# Antibody Fv variants against a cupin type-2 domain protein

The target was a cupin type-2 domain-containing protein from Pseudomonadota. All structures and outcomes below were computed predictions, and none was confirmed by experiment.

Target sequence: MQNETINLKQHLAAIKEYWQPEIINRHGFQFHLVKLLGDYGWHTHGYSDKVLFAVEGDMAVDFADGGSMTIREGEMAVVPKSVSHRPRSENGCSLVLIELSDPSEAV

Starting Fv: VH: EVQLVESGAEVKKPGSSVKVSCKASGGSFRYDANSWVRQAPGQGLEWMGRIIPIYRTIRYAQKFQGRVTITADESTSTAYMELSSLRSEDTAVYYCARSLPGKPPSILFYWGQGTTVTVSS VL: QSALTQPASVSGSLGQSVTISCTGTSSVVSDGYAVSWYQQHPGKAPNLMIYDTKRASGVSNRFSGSKSGNTASLTISGLQAEDEADYYCSSGTVDGLLVFGGGTKLTVL

Modelled complex:
């Protein structure tokens, strides 16, 4: 078992394209390191809640009921499983998304 | 530039299955949403489902749930759509279509030229 | 029945403008996000013209998209014979699915 740290800023700095995540799997958790700019479409996932952590820059998440939340740099929030949401960032956000790995999608 | 090349026309009997391929050239296959859209003769466009390879997430339109299987092979940059238990109403042109990274997966920027599937007894 | 409603046909004369509407529920259109328009000539694949009120690459500025309330609109100014085609709107749903309108046949008189 590899017990090493993951330097989020270093990994995010190496990402050159928006919306093209690096995915890191550790101990049944899946980490999506991604840069956001603009709007992503609505989506839902059913397996686990997602933790969104804004490492740099700000983002927002819209919900189907018309509600919205802003996640500012250094903040985190949880999007519950099975909840439709629309992530967006007007000025750019470096994000880590943390969820449980879905064992039904494992090799 | 992204180009999508679909497999050739198919003639099938009712009750059988068809698997249409869509080979992509250019672009960033694993990050793009790969959608399938069909069009029966004289009818409108009908979205069937999509896959986003990097996430291995698949969404199907409710109408096709249980009969359609969408897959992707990153090593060949090819998406597949398999439709089972074919009936005459499945006679249509089947298009593959592709989004771009950084754009919503619901926006279909590139289209294949379509694969005609004819289901007849 | 599609969740997006378009008129079955519209017509206009050469050089005039025509507007095609696409009306849906608030869960499809009032979100406004990713309402797209496709042009399809007979025997050809659809071609993206407008997405979220922006023109796709290479599309003439005669084509413009707008949205107000639960209705998106495609406006084609300076109608030309080659604009005669079928036009489809589409939108993502809040469940992450994609829906198309029923399509509008444009006739250029």
């Amino acid at each position: 078992m590899q017990n090493e740290t993951i330097n989020l800023k270093q990994h995010l700095a190496a990402i050159k394209e928006y919306w093209q995540p690096e995915i890191i799997n550790r101990h049944g958790f899946q980490f999506h390191l991604v840069k956001l700019l603009g709007d992503y479409g609505w989506h839902t996932h059913g397996y686990s809640d997602k933790v969104l952590f804004a490492v740099e820059g700000d983002m927002a998440v819209d919900f189907a009921d018309g509600g919205s939340m802003t996640i500012r740099e250094g903040e985190m929030a949880v999007v519950p499983k099975s909840v439709s949401h629309r992530p967006r960032s007007e000025n750019g956000c470096s994000l880590v998304l943390i969820e449980l790995s879905d064992p039904s999608e494992a090799v | 530039e992204v180009q999508l090349v679909e497999s050739g026309a198919e003639v099938k009997k009712p009750g059988s299955s068809v698997k249409v391929s869509c080979k992509a050239s250019g672009g960033s296959f694993r990050y793009d949403a790969n959608s399938w859209v069909r069009q029966a003769p004289g009818q409108g466009l009908e979205w069937m489902g999509r896959i986003i390879p990097i996430y291995r997430t698949i969404r199907y339109a409710q109408k096709f749930q249980g009969r359609v299987t969408i897959t992707a092979d990153e090593s060949t940059s090819t998406a597949y759509m398999e439709l089972s238990s074919l009936r005459s109403e499945d006679t249509a042109v089947y298009y593959c279509a592709r989004s771009l990274p950084g754009k919503p997966p619901s926006i279909l920027f590139y289209w294949g030229q379509g694969t005609t599937v004819t289901v007849s007894s | 029945q599609s969740a997006l409603t378009q008129p079955a046909s519209v017509s206009g004369s050469l050089g005039q403008s025509v507007t095609i509407s696409c009306t849906g529920t608030s869960s499809v259109v009032s979100d406004g996000y990713a309402v797209s328009w496709y042009q399809q000539h007979p025997g050809k694949a659809p071609n993206l013209m407008i997405y979220d009120t922006k023109r796709a690459s290479g599309v003439s500025n005669r084509f413009s998209g707008s949205k107000s309330g639960n209705t998106a609109s495609l406006t084609i100014s300076g109608l030309q014979a080659e604009d005669e085609a079928d036009y489809y709107c589409s939108s993502g749903t809040v469940d992450g699915l994609l829906v198309f309108g029923g399509g509008t046949k444009l006739t250029v008189l």

Binder residues are marked HC (heavy chain) or LC (light chain) and numbered sequentially along each chain.

The starting design sat mainly on its heavy chain. HC Tyr31 in CDR-H1 lay against target Gln20 and Pro21. In CDR-H2, HC Ile54 met target Ile23, and HC Tyr55 met target Pro21 and His32. CDR-H3 placed HC Pro101 on target Gln20, and HC Pro104 and Pro105 on target Tyr40. In CDR-L3, LC Val94 touched target Trp42 and Ala64 and made a backbone hydrogen bond to target Ser84. This design was the first baseline.

## 1. LC G96D

LC Gly96, in CDR-L3, only grazed target Trp42 and His43. The aspartate mutant ranked higher and became the baseline. Asp96 rested against both residues and hydrogen-bonded to the backbone of target Thr44, while HC Arg56 gained a salt bridge with target Glu105. A short polar side chain probably suited this accessible stretch of strand backbone.

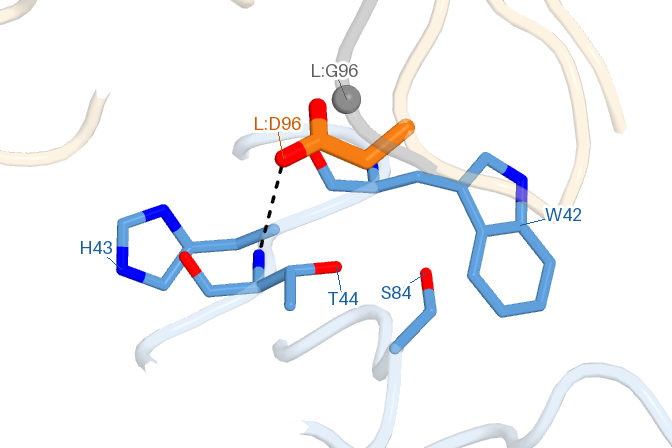
LC G96D with target Trp42, His43, Thr44 and Ser84, the old side chain in gray, the new in orange and the target in blue. The close-ups each come from a single predicted structure, whose polar contacts are dashed; the description keeps to bonds found in a majority of the models.

## 2. HC Y31F

In the baseline, HC Tyr31 touched target Gln20 and Pro21 and hydrogen-bonded to the latter's backbone. Phenylalanine ranked lower and was dropped. The mutant could not be placed reliably, but losing the hydroxyl, and with it that bond, was a plausible cause.

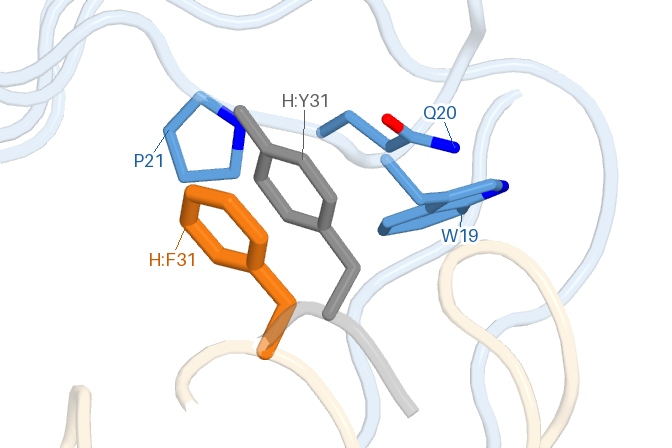
HC Y31F with target Trp19, Gln20 and Pro21.

## 3. HC Y55F

HC Tyr55 leaned on target Pro21 and His32. With phenylalanine there, the design ranked lower, and the baseline stood. Its modelled placement was uncertain. Since the tyrosine had shown no hydrogen bond to the target, the contacts did not explain the drop.

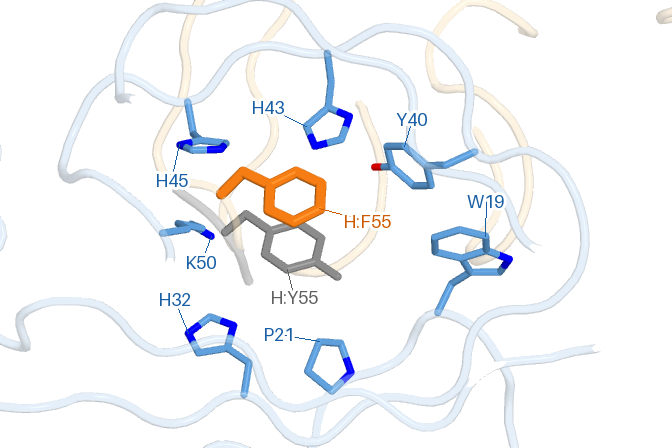
HC Y55F among target residues including Pro21, His32, Tyr40 and His43.

## 4. HC P101F

HC Pro101, in CDR-H3, contacted the target's loop residue Gln20. The phenylalanine mutant ranked far lower and was set aside. No dependable pose emerged. The large ring may have crowded the target loop, or CDR-H3 may have needed proline's backbone constraint.

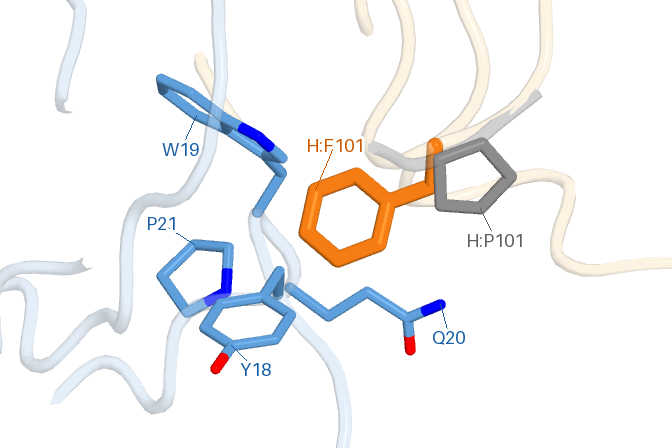
HC P101F laid onto the earlier design's pose, with target Tyr18, Trp19, Gln20 and Pro21.

## 5. HC P101L

The same proline beside target Gln20 was changed to leucine. This mutant also ranked far lower, again without a trustworthy pose, so Pro101 stayed. Similar results for aromatic and aliphatic replacements suggested that proline's compactness or rigidity mattered more than added hydrophobic surface.

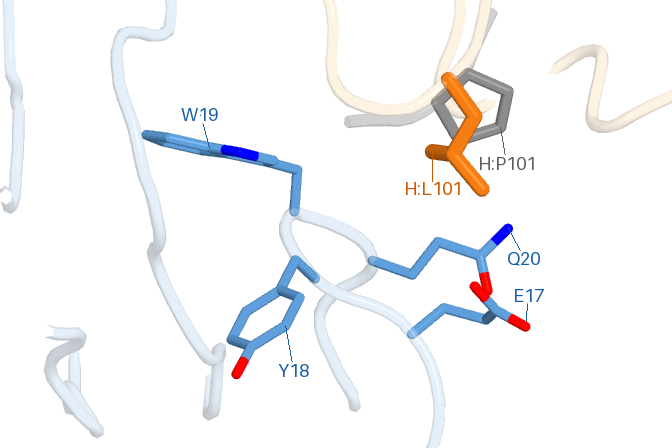
HC P101L with target Glu17, Tyr18, Trp19 and Gln20.

## 6. LC S30G

LC Ser30, in CDR-L1, had no consistent contact with the target. Glycine ranked lower and was not kept. It made no lasting contact either, but LC Gly32 lost its backbone hydrogen bond to target Arg86, LC Asp96 came off target Trp42, and HC Arg56 lost its salt bridge with target Glu105. Serine may have steadied the loop and its neighbors.

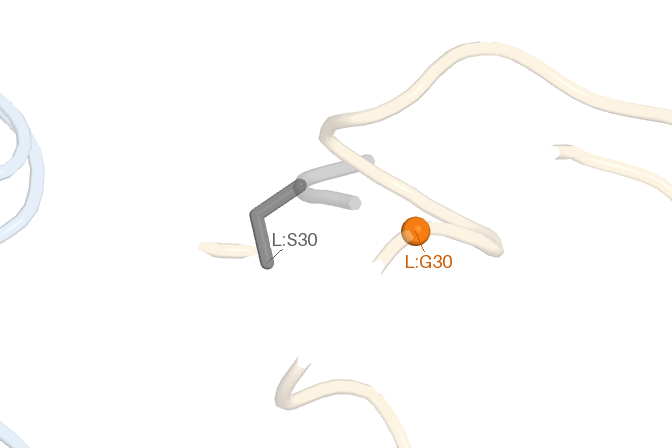
LC S30G, with the old binder laid onto the new pose and no target residue near enough to draw.

## 7. LC G32Y

LC Gly32 hydrogen-bonded through its backbone to target Arg86. Tyrosine left the ranking about level, and the baseline kept glycine. Tyr32 preserved the bond and also lay against Arg86. The position apparently had room for a ring but gained little from it.

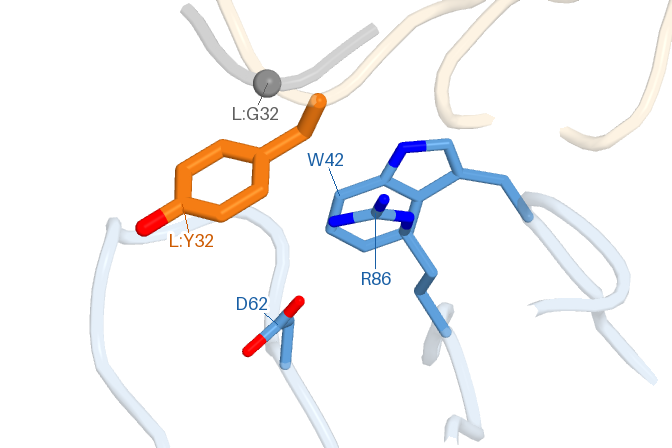
LC G32Y with target Trp42, Asp62 and Arg86.

## 8. HC Y55L

Leucine replaced the HC Tyr55 ring that met target Pro21 and His32. The mutant ranked about the same and was not carried forward. Leu55 touched target Tyr40 instead. HC Arg56 moved off target Glu105 to hydrogen-bond with Gln30, contact Tyr47 and form a salt bridge with Glu99. Those gains may have offset the lost ring contacts.

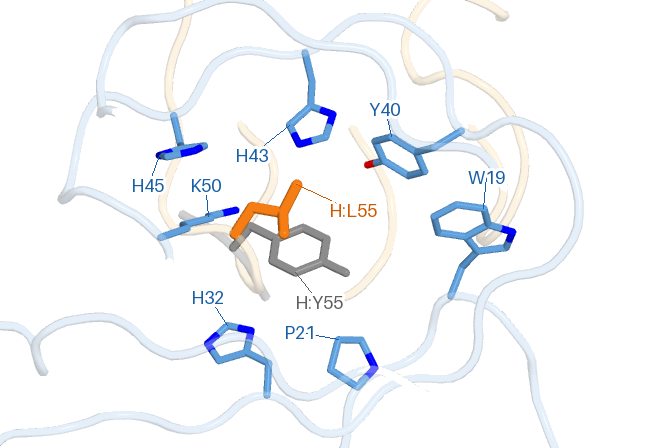
HC Y55L among target residues including Pro21, His32 and Tyr40.

## 9. HC P105W

HC Pro105 shared target Tyr40 with its neighbor HC Pro104. Changing it to tryptophan ranked the design lower, so proline remained. The binding geometry was left unresolved. Proline often sits well against aromatic rings, and a bulky indole may have disturbed that fit or the shape of CDR-H3.

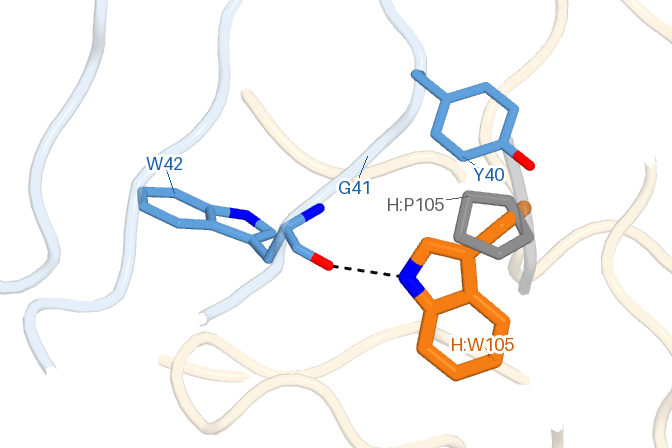
HC P105W with target Tyr40, Gly41 and Trp42.

## 10. HC Y55W

HC Tyr55, still against target Pro21 and His32, became tryptophan. This mutant ranked higher, and the mutation joined LC G96D in the baseline. Trp55 kept both contacts, reached target His43 and hydrogen-bonded to target Tyr40. HC Arg56 left target Glu105 for contact with Tyr47, a salt bridge with Glu99 and a hydrogen bond to the Leu100 backbone. The broader indole, with its NH donor, seemed to combine tyrosine's contacts with an arginine arrangement like that seen with leucine.

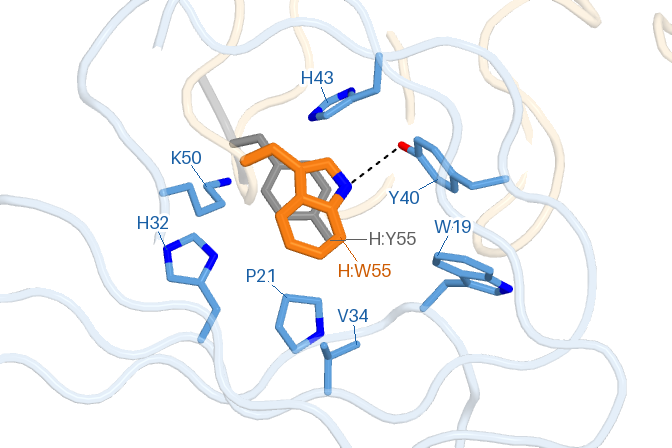
HC Y55W among target residues including Pro21, His32, Tyr40 and His43.

## 11. HC R56Y

HC Arg56 now paired with target Glu99, lay against Tyr47, and hydrogen-bonded to Gln30 and the Leu100 backbone. Tyrosine in its place ranked lower and was discarded. Tyr56 touched target Tyr47 and Pro103 but made none of the polar bonds, and HC Thr57 lost contact with target His43. Ring packing probably could not replace the charged group's network.

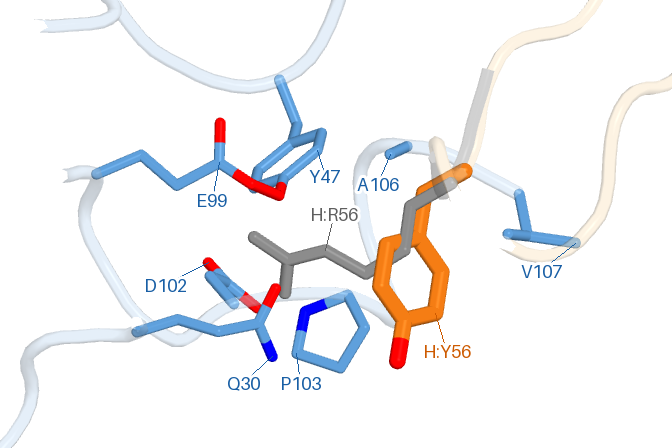
HC R56Y among target residues including Gln30, Tyr47, Glu99 and Pro103.

## 12. LC D31G

LC Asp31, in CDR-L1, did not engage the target in any sustained way. The glycine mutant ranked higher and became the baseline. Gly31 formed a backbone hydrogen bond to target Trp42, LC Tyr33 settled against target Asp39 and Gly41, and LC Asp96 added a backbone hydrogen bond to target Ser84. Glycine's flexibility, or the removal of an unpaired charge, likely let the loop approach more closely.

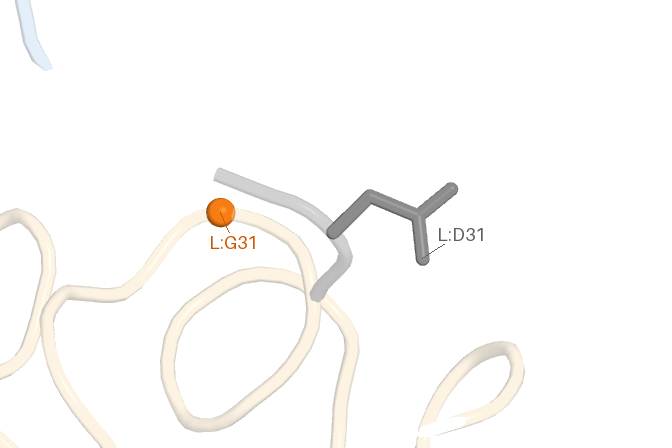
LC D31G, with the old binder laid onto the new pose and no target residue within drawing distance.

## 13. HC R56T

HC Arg56 engaged target Gln30, Tyr47 and Glu99, and now bonded to the backbones of both Leu100 and Ser101. With threonine the design ranked far lower, and arginine was retained. Thr56 touched only target Glu105. Short and uncharged, it presumably could supply neither the polar network nor the Tyr47 contact that tyrosine had preserved.

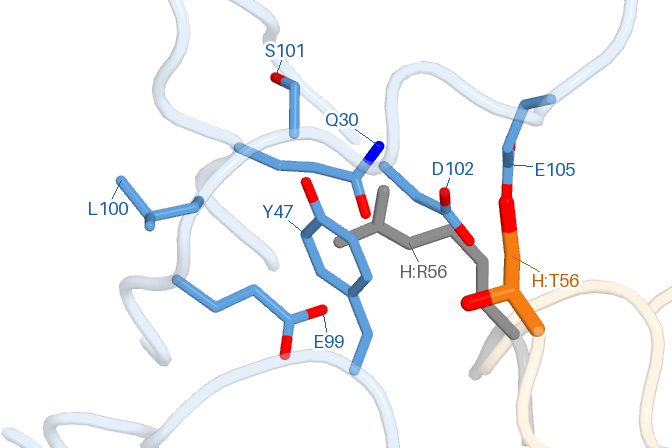
HC R56T among target residues including Gln30, Tyr47, Glu99 and Glu105.

## 14. HC W55Y

HC Trp55, which spanned target Pro21, His32 and His43 and bonded to Tyr40, was returned to tyrosine. The reversion ranked far lower, leaving the baseline unchanged. Tyr55 kept Pro21 and His43 but lost His32 and the Tyr40 bond, and HC Arg56 lost its bond to the target Leu100 backbone. This suggested that tryptophan both filled the site and helped position its neighbor.

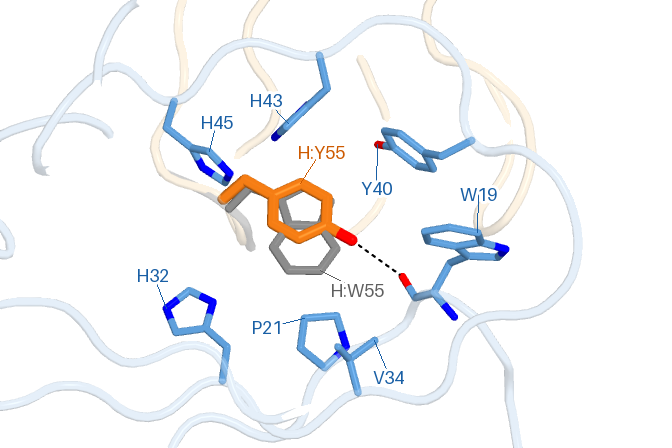
HC W55Y among target residues including Pro21, His32, Tyr40 and His43.

## 15. LC D95L

LC Asp95, in CDR-L3, only brushed target Thr44, Ala64 and Ser84. Leucine ranked lower and was not adopted. It stayed just as peripheral, although HC Arg59 gained a contact with target Thr44. The contacts offered no clear reason for the decline.

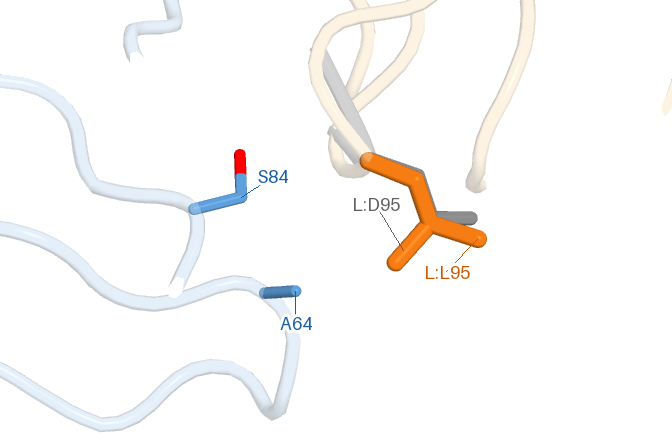
LC D95L with target Ala64 and Ser84.

## Final design and interface preferences

The best design was mutant 12, carrying HC Y55W + LC D31G + LC G96D. It ranked far higher than the start, and its interface was predicted with moderate confidence.

Final Fv: VH: EVQLVESGAEVKKPGSSVKVSCKASGGSFRYDANSWVRQAPGQGLEWMGRIIPIWRTIRYAQKFQGRVTITADESTSTAYMELSSLRSEDTAVYYCARSLPGKPPSILFYWGQGTTVTVSS VL: QSALTQPASVSGSLGQSVTISCTGTSSVVSGGYAVSWYQQHPGKAPNLMIYDTKRASGVSNRFSGSKSGNTASLTISGLQAEDEADYYCSSGTVDDLLVFGGGTKLTVL

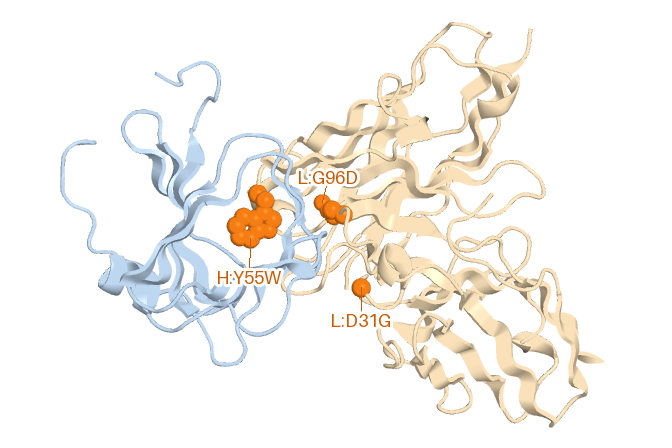
The whole final complex, with the target in pale blue, the binder in pale orange and side chains that differ from the start as orange spheres.

The predictions favored a large, hydrogen-bonding aromatic beside a long positive side chain in CDR-H2. HC Trp55 covered target Pro21, His32 and His43 and bonded to Tyr40, while HC Arg56 linked target Gln30, Tyr47, Glu99 and the adjacent backbone. They also favored keeping HC Tyr31 at target Gln20 and Pro21, and compact prolines at HC 101 and 105, facing target Gln20 and Tyr40.

On the light chain, the preference was for close approach around target Trp42, with glycine at LC 31 and a hydrogen-bonding aspartate at LC 96, alongside contacts from LC Tyr33 and Val94. The predictions disfavored bulky replacements for those prolines, uncharged residues at HC 56, smaller rings at HC 55 and phenylalanine at HC 31. They also disfavored glycine at LC 30 and leucine at LC 95, even though those positions had little direct contact with the target.